Student: The target is an HNH endonuclease 5 domain-containing protein from Eubacteriales: MARQEHTGICHICGEYKKLTYEHIPPEAAFNSQRRKMSTVKELMENKKDNRAPWDIEGLKYKQFQQGTGFFTLCGECNSFTGAKYGVTYSDFIKAIGAEILKIPKEKRKQGLSFHVEQINLLAFFKQVISMFCSLNTEQFGISFKDFLLNESSTNFDTSIYKVCMYLHAGRVDRLVPFQTQLNIKTGNMEFCSEISTFPVGFIFYDISHNRTTSFCGSDITSFSQCDYSSLYNLDIQIPFLECNTPFGLDFRTF

The starting design is a 90-residue minibinder: MKLKLEMKLDDDGTGLSSIIDEDENKSVLISVEKRSDGRYDLRIDLYFVDDDGEPQFLEATFVGDLDEIKETLKEFMKLNFPDVEFTLHN

Folding the sequences together gives this model.
Amino acid sequence: MARQEHTGICHICGEYKKLTYEHIPPEAAFNSQRRKMSTVKELMENKKDNRAPWDIEGLKYKQFQQGTGFFTLCGECNSFTGAKYGVTYSDFIKAIGAEILKIPKEKRKQGLSFHVEQINLLAFFKQVISMFCSLNTEQFGISFKDFLLNESSTNFDTSIYKVCMYLHAGRVDRLVPFQTQLNIKTGNMEFCSEISTFPVGFIFYDISHNRTTSFCGSDITSFSQCDYSSLYNLDIQIPFLECNTPFGLDFRTF
Amino acid sequence: MKLKLEMKLDDDGTGLSSIIDEDENKSVLISVEKRSDGRYDLRIDLYFVDDDGEPQFLEATFVGDLDEIKETLKEFMKLNFPDVEFTLHN
């Protein structure tokens, strides 16, 4: 059987091309999670015995591991973003991970302060945006084509988009495309996307769709307006999220 | 009073919505995707903490035409979230 080639519309350049497999974030090959797979019919049959849907005793399922890779970017866009933005991202993320590993589990509610000398803040931010482009739809991703493929571009609409960063000390990953979330206890609705894998999480808010007045984590949206030709000294405090995840269950502490 | 949640499929036939229950450490993500053969994949992801305190991830799938997806979701929502009025728009 011939090897299957993945082709489609690249989520950054918008051209119909061969797509490459990439992890989100880069080098996140350790983030597979054991998952159970069943059918909706099996789930509904399990409920007939007055079991709650989350009571899966007796449910027939198969177990597998789910990776965090996707075929959404062409080789040229993947290489461009990796060459321009990837090292800056990887260096900062690795430093954060090293500091988190020094913290006892019982202190997971504290934030950390970081001082980083000579960091390309725009490059870091562009790597984050490229990951959300890969995770989300073609139309979402293509809207950032100029921002991502022109390394000096600051064409990022900070009036309708907000990106926040938080510390993730746990072993559970979340890769959630844009979706409407209902909190059944409060009635609140949010429209956001999340990329969370050790040691950090990012939440991408589209504030044109909701009236969210509080945001999870440290707001890094202003990095989008930094100068690519400049290196900055950064002092940033990044919290561990304790209660304000858009998904209700704080997987970051497991 | 009844809460409302709507899912609108995009031009590619894709929609996502989620429901969270903070008090019980439970959530569900509902996704619908159009297949190349014209049928739809329904995926219901359950996220919860088991009796041992371990996070659990269950994916439940169903494949059908759009009417079957709507009927299956209607049944799932009626059984599990009766106080939420869920509507799928294509």
């Amino acid at each position: 059987m011939a090897r299957q080639e993945h082709t489609g519309i690249c989520h950054i350049c918008g051209e119909y091309k061969k797509l490459t497999y990439e992890h989100i974030p880069p080098e996140a090959a350790f983030n597979s999670q054991r998952r159970k797979m069943s059918t909706v019919k099996e789930l509904m049959e399990n409920k007939k015995d007055n079991r709650a849907p989350w009571d899966i005793e007796g449910l027939k399922y198969k177990q597998f591991q789910q990776g965090t890779g996707f075929f959404t970017l062409c080789g040229e866009c993947n290489s461009f973003t990796g060459a321009k933005y990837g090292v800056t991202y990887s260096d900062f993320i690795k430093a954060i991970g090293a500091e988190i590993l020094k913290i006892p589990k019982e202190k997971r509610k504290q934030g950390l302060s970081f001082h980083v000398e000579q960091i390309n803040l725009l490059a870091f931010f562009k790597q984050v945006i490229s990951m959300f482009c890969s995770l989300n739809t073609e139309q979402f991703g293509i809207s950032f084509k100029d921002f991502l493929l022109n390394e000096s571009s600051t064409n990022f609409d900070t009036s309708i988009y907000k990106v926040c960063m938080y510390l993730h000390a746990g072993r559970v990953d979340r890769l959630v495309p844009f979706q409407t979330q209902l909190n059944i206890k409060t009635g609140n609705m949010e429209f956001c996307s999340e990329i969370s894998t050790f040691p950090v999480g990012f939440i991408f808010y589209d504030i044109s769709h909701n009236r969210t007045t509080s945001f999870c984590g440290s707001d890094i949206t202003s990095f989008s307006q930094c100068d690519y030709s400049s290196l900055y000294n950064l002092d940033i405090q990044i919290p561990f999220l304790e209660c304000n995840t858009p998904f209700g269950l704080d997987f970051r502490t497991f | 009073m009844k809460l409302k949640l709507e899912m609108k499929l995009d031009d590619d036939g894709t929609g996502l919505s989620s429901i969270i229950d903070e008090d019980e450490n439970k959530s569900v993500l509902i996704s619908v995707e159009k297949r190349s053969d014209g049928r739809y994949d329904l995926r219901i992801d359950l996220y919860f903490v088991d009796d041992d305190g371990e996070p659990q991830f269950l994916e439940a799938t169903f494949v059908g035409d759009l009417d079957e997806i709507k009927e299956t979701l209607k049944e799932f929502m009626k059984l599990n979230f009766p106080d939420v009025e869920f509507t799928l728009h294509n």

How does it sit on the target?

Tutor: All structures and binding effects here are computed, not measured, and may be mistaken. Binder strand 2 pairs with the target's backbone at Thr180, Leu182 and Ile184, and strand 5 does so at Lys36, Ser38 and Val40. The binder's Leu46, Phe48 and Phe81 gather around target Trp54, while its helix lies against target Val40 and Met44.

Student: With that design as the parent, how does the Glu75Lys variant fare?

Tutor: About equally, by prediction, so the parent stays. Glu75, on the binder's helix, rests against target Met44, whereas lysine only grazes it.

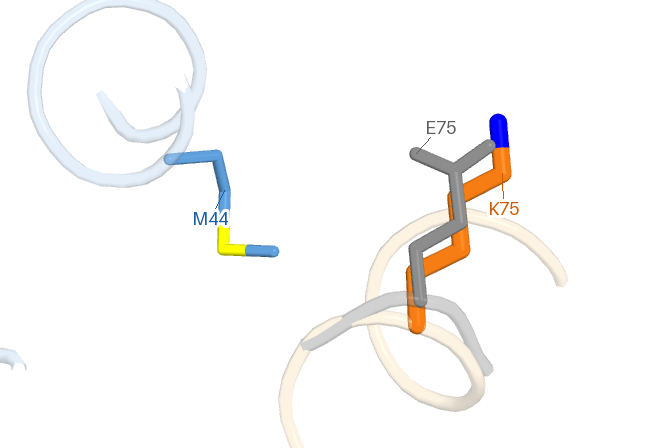
Glu75Lys is shown near target Met44, with the old side chain gray, the new one orange and the target blue. Dashes in these pictures mark polar contacts in a single prediction; the text counts only contacts that most of the models share.

Student: With Ser18Lys, would the complex be more or less stable?

Tutor: Less stable, the prediction says. Binder Ser18 sits within the strand 2 pairing and hydrogen-bonds to target Gln179. Lysine may be too long for that spot, though the variant has no reliable pose to confirm it.

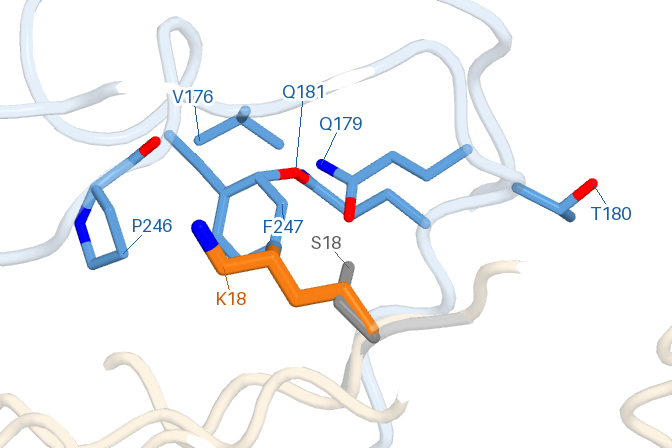
Ser18Lys is shown with target Gln179, Thr180, Gln181 and Phe247.

Student: True or false: Glu59Thr makes a weaker binder.

Tutor: False; predicted binding barely shifts. Threonine keeps strand 5's backbone bonds to target Lys36 and Ser38, hydrogen-bonds to Arg35 and touches Met37. The additions bring no clear benefit, and Glu59 stays.

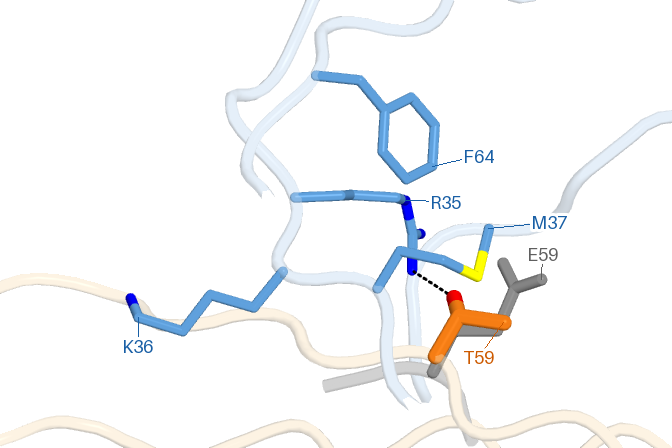
Glu59Thr appears beside target Arg35, Lys36 and Met37.

Student: Does Leu3Ser/Ser18Asn/Ser27Ile weaken or strengthen the association?

Tutor: It is predicted to weaken it, and no dependable pose emerges. Binder Leu3 lies against target Leu182 and Ile184, so serine may sacrifice nonpolar contact, but that cannot be separated from the other substitutions.

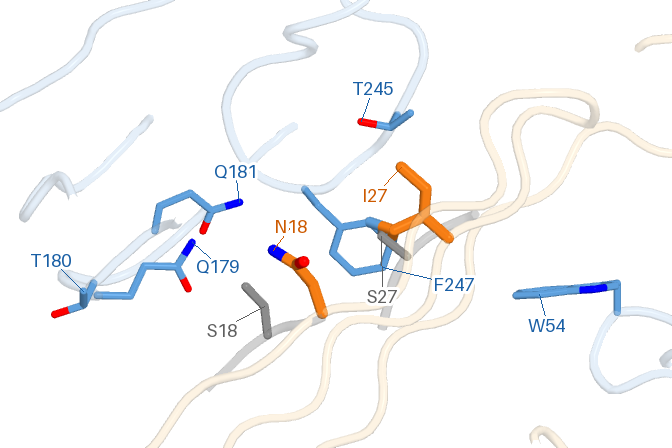
Ser18Asn and Ser27Ile are drawn with target Trp54, Gln179, Gln181 and Phe247.

Student: Does Pro55Phe render the binder less effective?

Tutor: No; it is modelled as equally effective and is not kept. Proline, on strand 5, has no consistent target contact, while phenylalanine reaches target Val172, Phe251 and Phe254. A larger interface need not be a better one.

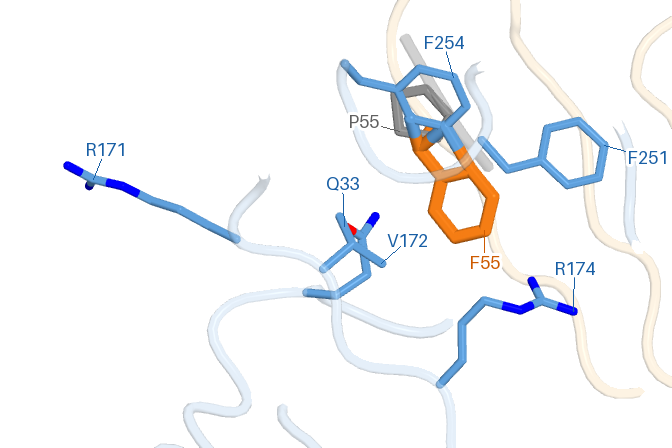
Pro55Phe is shown with target Val172, Phe251 and Phe254.

Student: How does Arg43Tyr compare with the parent?

Tutor: Its predicted binding is similar, so the parent stands. Arginine, on strand 4, only brushes target Gln66, and tyrosine finds no steady partner.

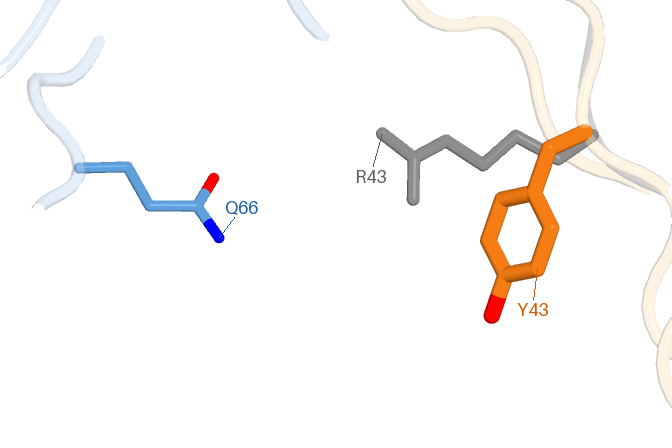
Arg43Tyr appears with target Gln66.

Student: Would Ile19Trp/Lys26Tyr/Ser27Ile make the complex more or less stable?

Tutor: Far less stable, by prediction. In the parent, Ile19 touches target Ile184, Lys26 touches target Trp54, and Ser27 skims target Trp54 and Phe247. Bulkier residues might crowd these sites, but without a trustworthy pose the cause remains open.

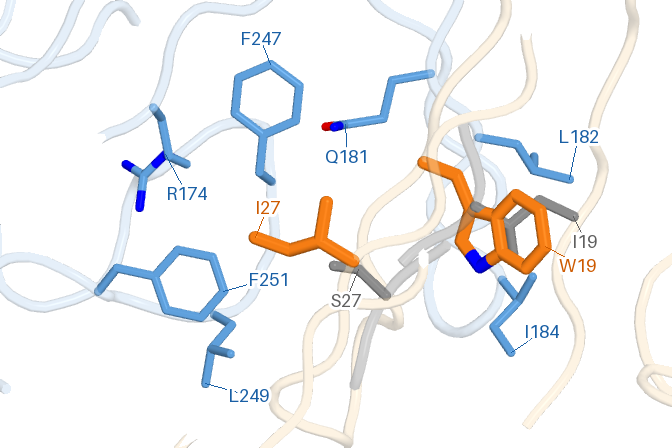
Ser27Ile and Ile19Trp are laid onto the parent's pose near target Gln181, Ile184 and Phe247.

Student: True or false: Leu3Tyr/Ser18Glu weakens binding.

Tutor: True, it is predicted to be weaker, with no convincing pose. Replacing the small serine within the strand pairing is a plausible cause, given Ser18Lys, although both positions change here.

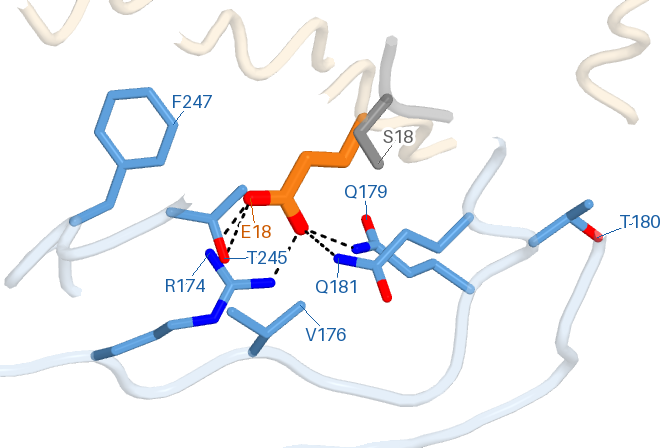
Ser18Glu is drawn with target Gln179, Thr180 and Gln181.

Student: Does Leu3Tyr/Tyr47Glu/Phe48Leu weaken or strengthen the association?

Tutor: It strengthens the predicted association and becomes the parent. Binder Tyr3 keeps leucine's contacts with target Leu182 and Ile184, reaches Gly187 and hydrogen-bonds to the Ile184 backbone. On strand 4, Glu47 retains a backbone hydrogen bond with target Trp54 and adds a salt bridge to target Arg174. Binder Leu48 touches target Trp54 and Ile56, as phenylalanine does.

Elsewhere, binder Asp45 gains a salt bridge to target Arg35, and binder Asp21 loses one to target Lys185. Adding polar bonds while preserving most nonpolar contact probably helps, but no single substitution can take the credit.

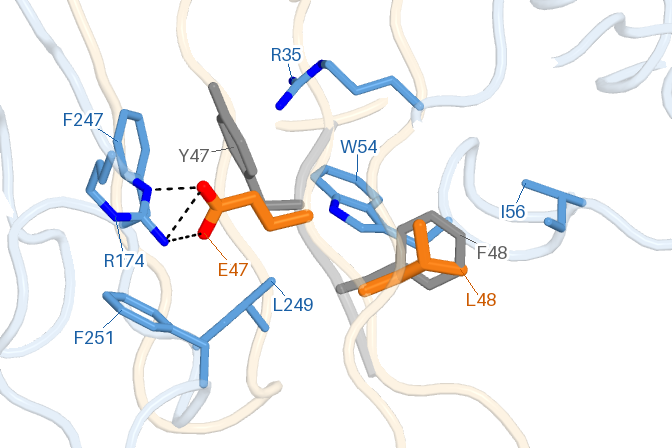
Tyr47Glu and Phe48Leu are shown with target Trp54, Ile56, Arg174 and Leu249.

Student: Does Leu16Gly make this new parent less effective?

Tutor: No, it is predicted to be more effective, and Gly16 is carried forward. Leucine leans on target Pro177 and Gln179; glycine gives that up and forms a backbone hydrogen bond with target Thr180. Removing the side chain may let strand 2 pair more closely.

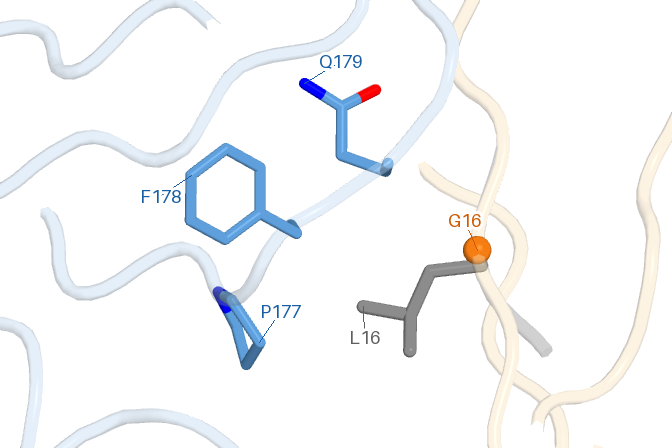
Leu16Gly appears beside target Pro177, Phe178 and Gln179.

Student: How does Leu29Met/Glu54Ala fare?

Tutor: About equally in the prediction, so neither is kept. On strand 3, methionine touches target Val176 and Gln179 just as leucine does. Alanine removes a salt bridge from strand 5 to target Arg171, and binder Gly16 loses its backbone bond, with no evident net cost.

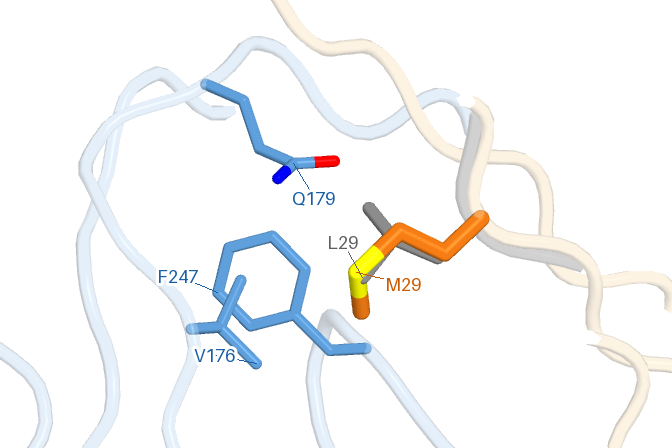
Leu29Met is drawn with target Val176, Gln179 and Phe247.

Student: With Leu46Ile/Glu59Asp, would the complex be more or less stable?

Tutor: About equally stable as modelled, leaving the parent unchanged. Isoleucine holds on to target Leu43 and Trp54 but loses Pro53. Aspartate preserves the strand pairing, touches target Met37 and adds a salt bridge to Arg35. The effects may cancel, or both may be small.

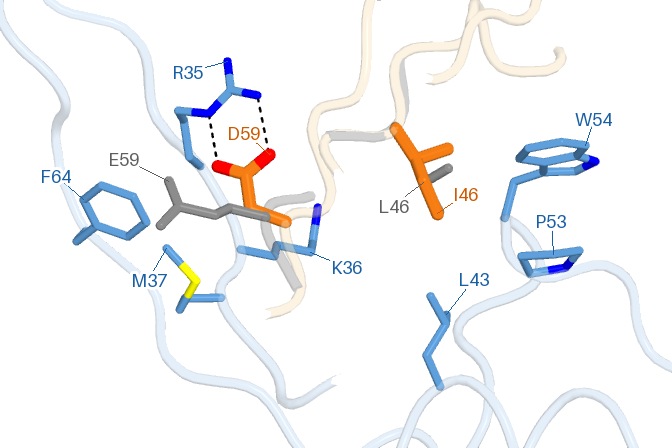
Glu59Asp and Leu46Ile are shown with target Arg35, Met37, Leu43 and Trp54.

Student: True or false: Asp21Leu makes a weaker binder.

Tutor: True, and the predicted loss is large. Binder Asp21, at the end of strand 2, lies against target Ile184. Leucine might seem to suit that nonpolar neighbour, yet the variant cannot be placed reliably. The contacts do not explain why.

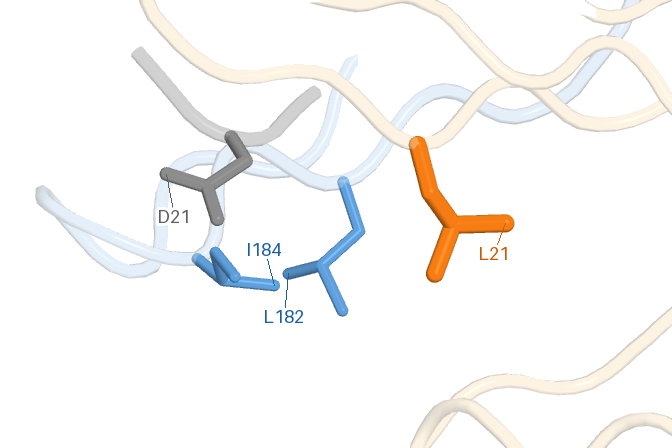
Asp21Leu is laid onto the parent's pose beside target Leu182 and Ile184.

Student: Does Asp21Ile weaken or strengthen the association?

Tutor: It greatly weakens the predicted association. The binder shifts, Ile21 has no steady target contact, and Tyr3 loses its hold on target Leu182 and Ile184. Perhaps aspartate supports the local shape entering the binder's loop in a way neither nonpolar residue can.

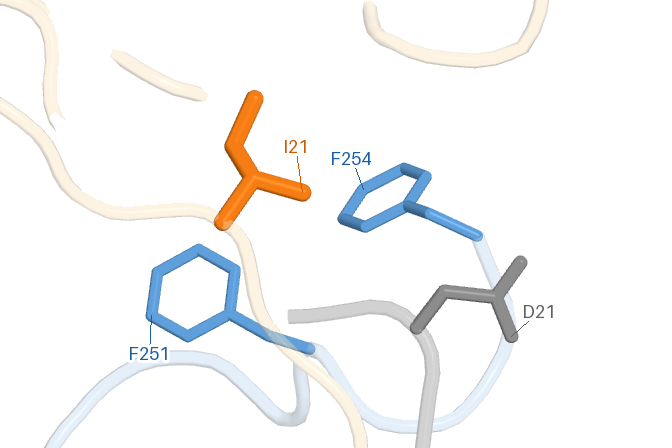
Asp21Ile is shown with target Phe251 and Phe254, with the parent laid onto the new pose.

Student: Does Glu47Asn/Glu59Lys render the binder less effective?

Tutor: Yes, less effective by prediction. Asparagine loses the salt bridge to target Arg174. Lysine keeps the strand pairing and reaches target Phe64 and Gln66, but brings positive charge to the region of Arg35. Either change could be responsible.

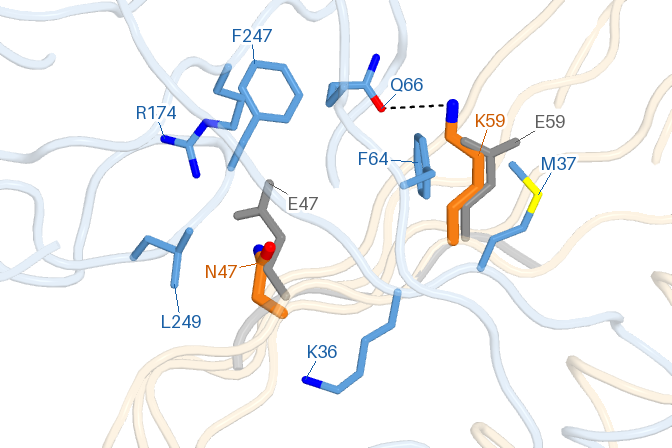
Glu59Lys and Glu47Asn appear with target Phe64, Gln66, Arg174 and Leu249.

Student: How does Ser18Leu/Asp21Lys fare against the parent?

Tutor: Far worse in the prediction, with no credible pose. Leucine cannot reproduce serine's side-chain hydrogen bonds to target Gln179 and Gln181, and lysine reverses the charge beside target Ile184. Both positions also suffer when changed alone, so both may contribute.

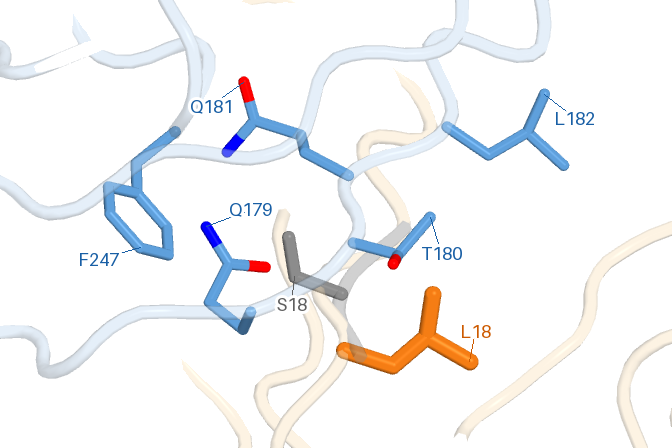
Ser18Leu is laid onto the parent's pose among target Gln179, Thr180, Gln181 and Leu182.

Student: Would Phe62Met/Glu75Leu make the complex more or less stable?

Tutor: More stable, by prediction, and both are kept. Methionine, on strand 5, takes over phenylalanine's contact with target Val40, which binder Leu42 now also touches. Leucine replaces glutamate against target Met44. A nonpolar side chain plausibly suits Met44 better than either glutamate or lysine, but the two substitutions are not seen separately.

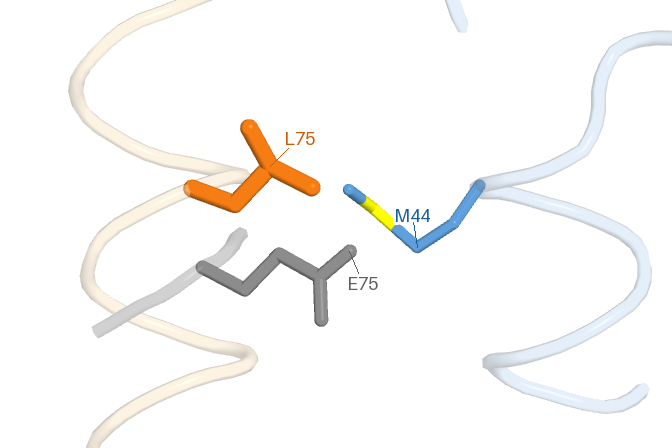
Glu75Leu is drawn beside target Met44.

Student: Which design is best overall?

Tutor: The one carrying Leu3Tyr/Leu16Gly/Tyr47Glu/Phe48Leu/Phe62Met/Glu75Leu, which has a confidently modelled interface and is predicted to bind far better than the start: MKYKLEMKLDDDGTGGSSIIDEDENKSVLISVEKRSDGRYDLRIDLELVDDDGEPQFLEATMVGDLDEIKETLKLFMKLNFPDVEFTLHN

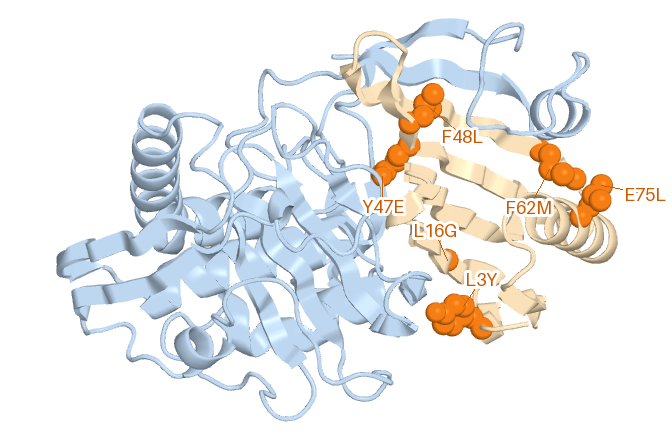
The final complex has the target in pale blue and the binder in pale orange, with side chains that differ from the start as orange spheres.

Student: What does this target want from a binder?

Tutor: The predictions favor backbone pairing through binder positions 16, 18 and 20 on one side and 57, 59 and 61 on the other, with glycine at 16, a small hydrogen-bonding serine at 18 and aspartate at 21. The best design covers target Trp54 with nonpolar residues at 46, 48 and 81. In combination, the predictions also favor tyrosine at 3, an acid at 47 facing target Arg174, and flexible nonpolar side chains at 62 and 75 against target Val40 and Met44.

They argue against larger residues at 18, nonpolar ones at 21 and, less certainly, losing acidic charge near the target's arginines. Extra contacts at binder positions 55 and 59 bring no clear predicted gain, so preserving the strand pairing appears to matter more than enlarging the interface.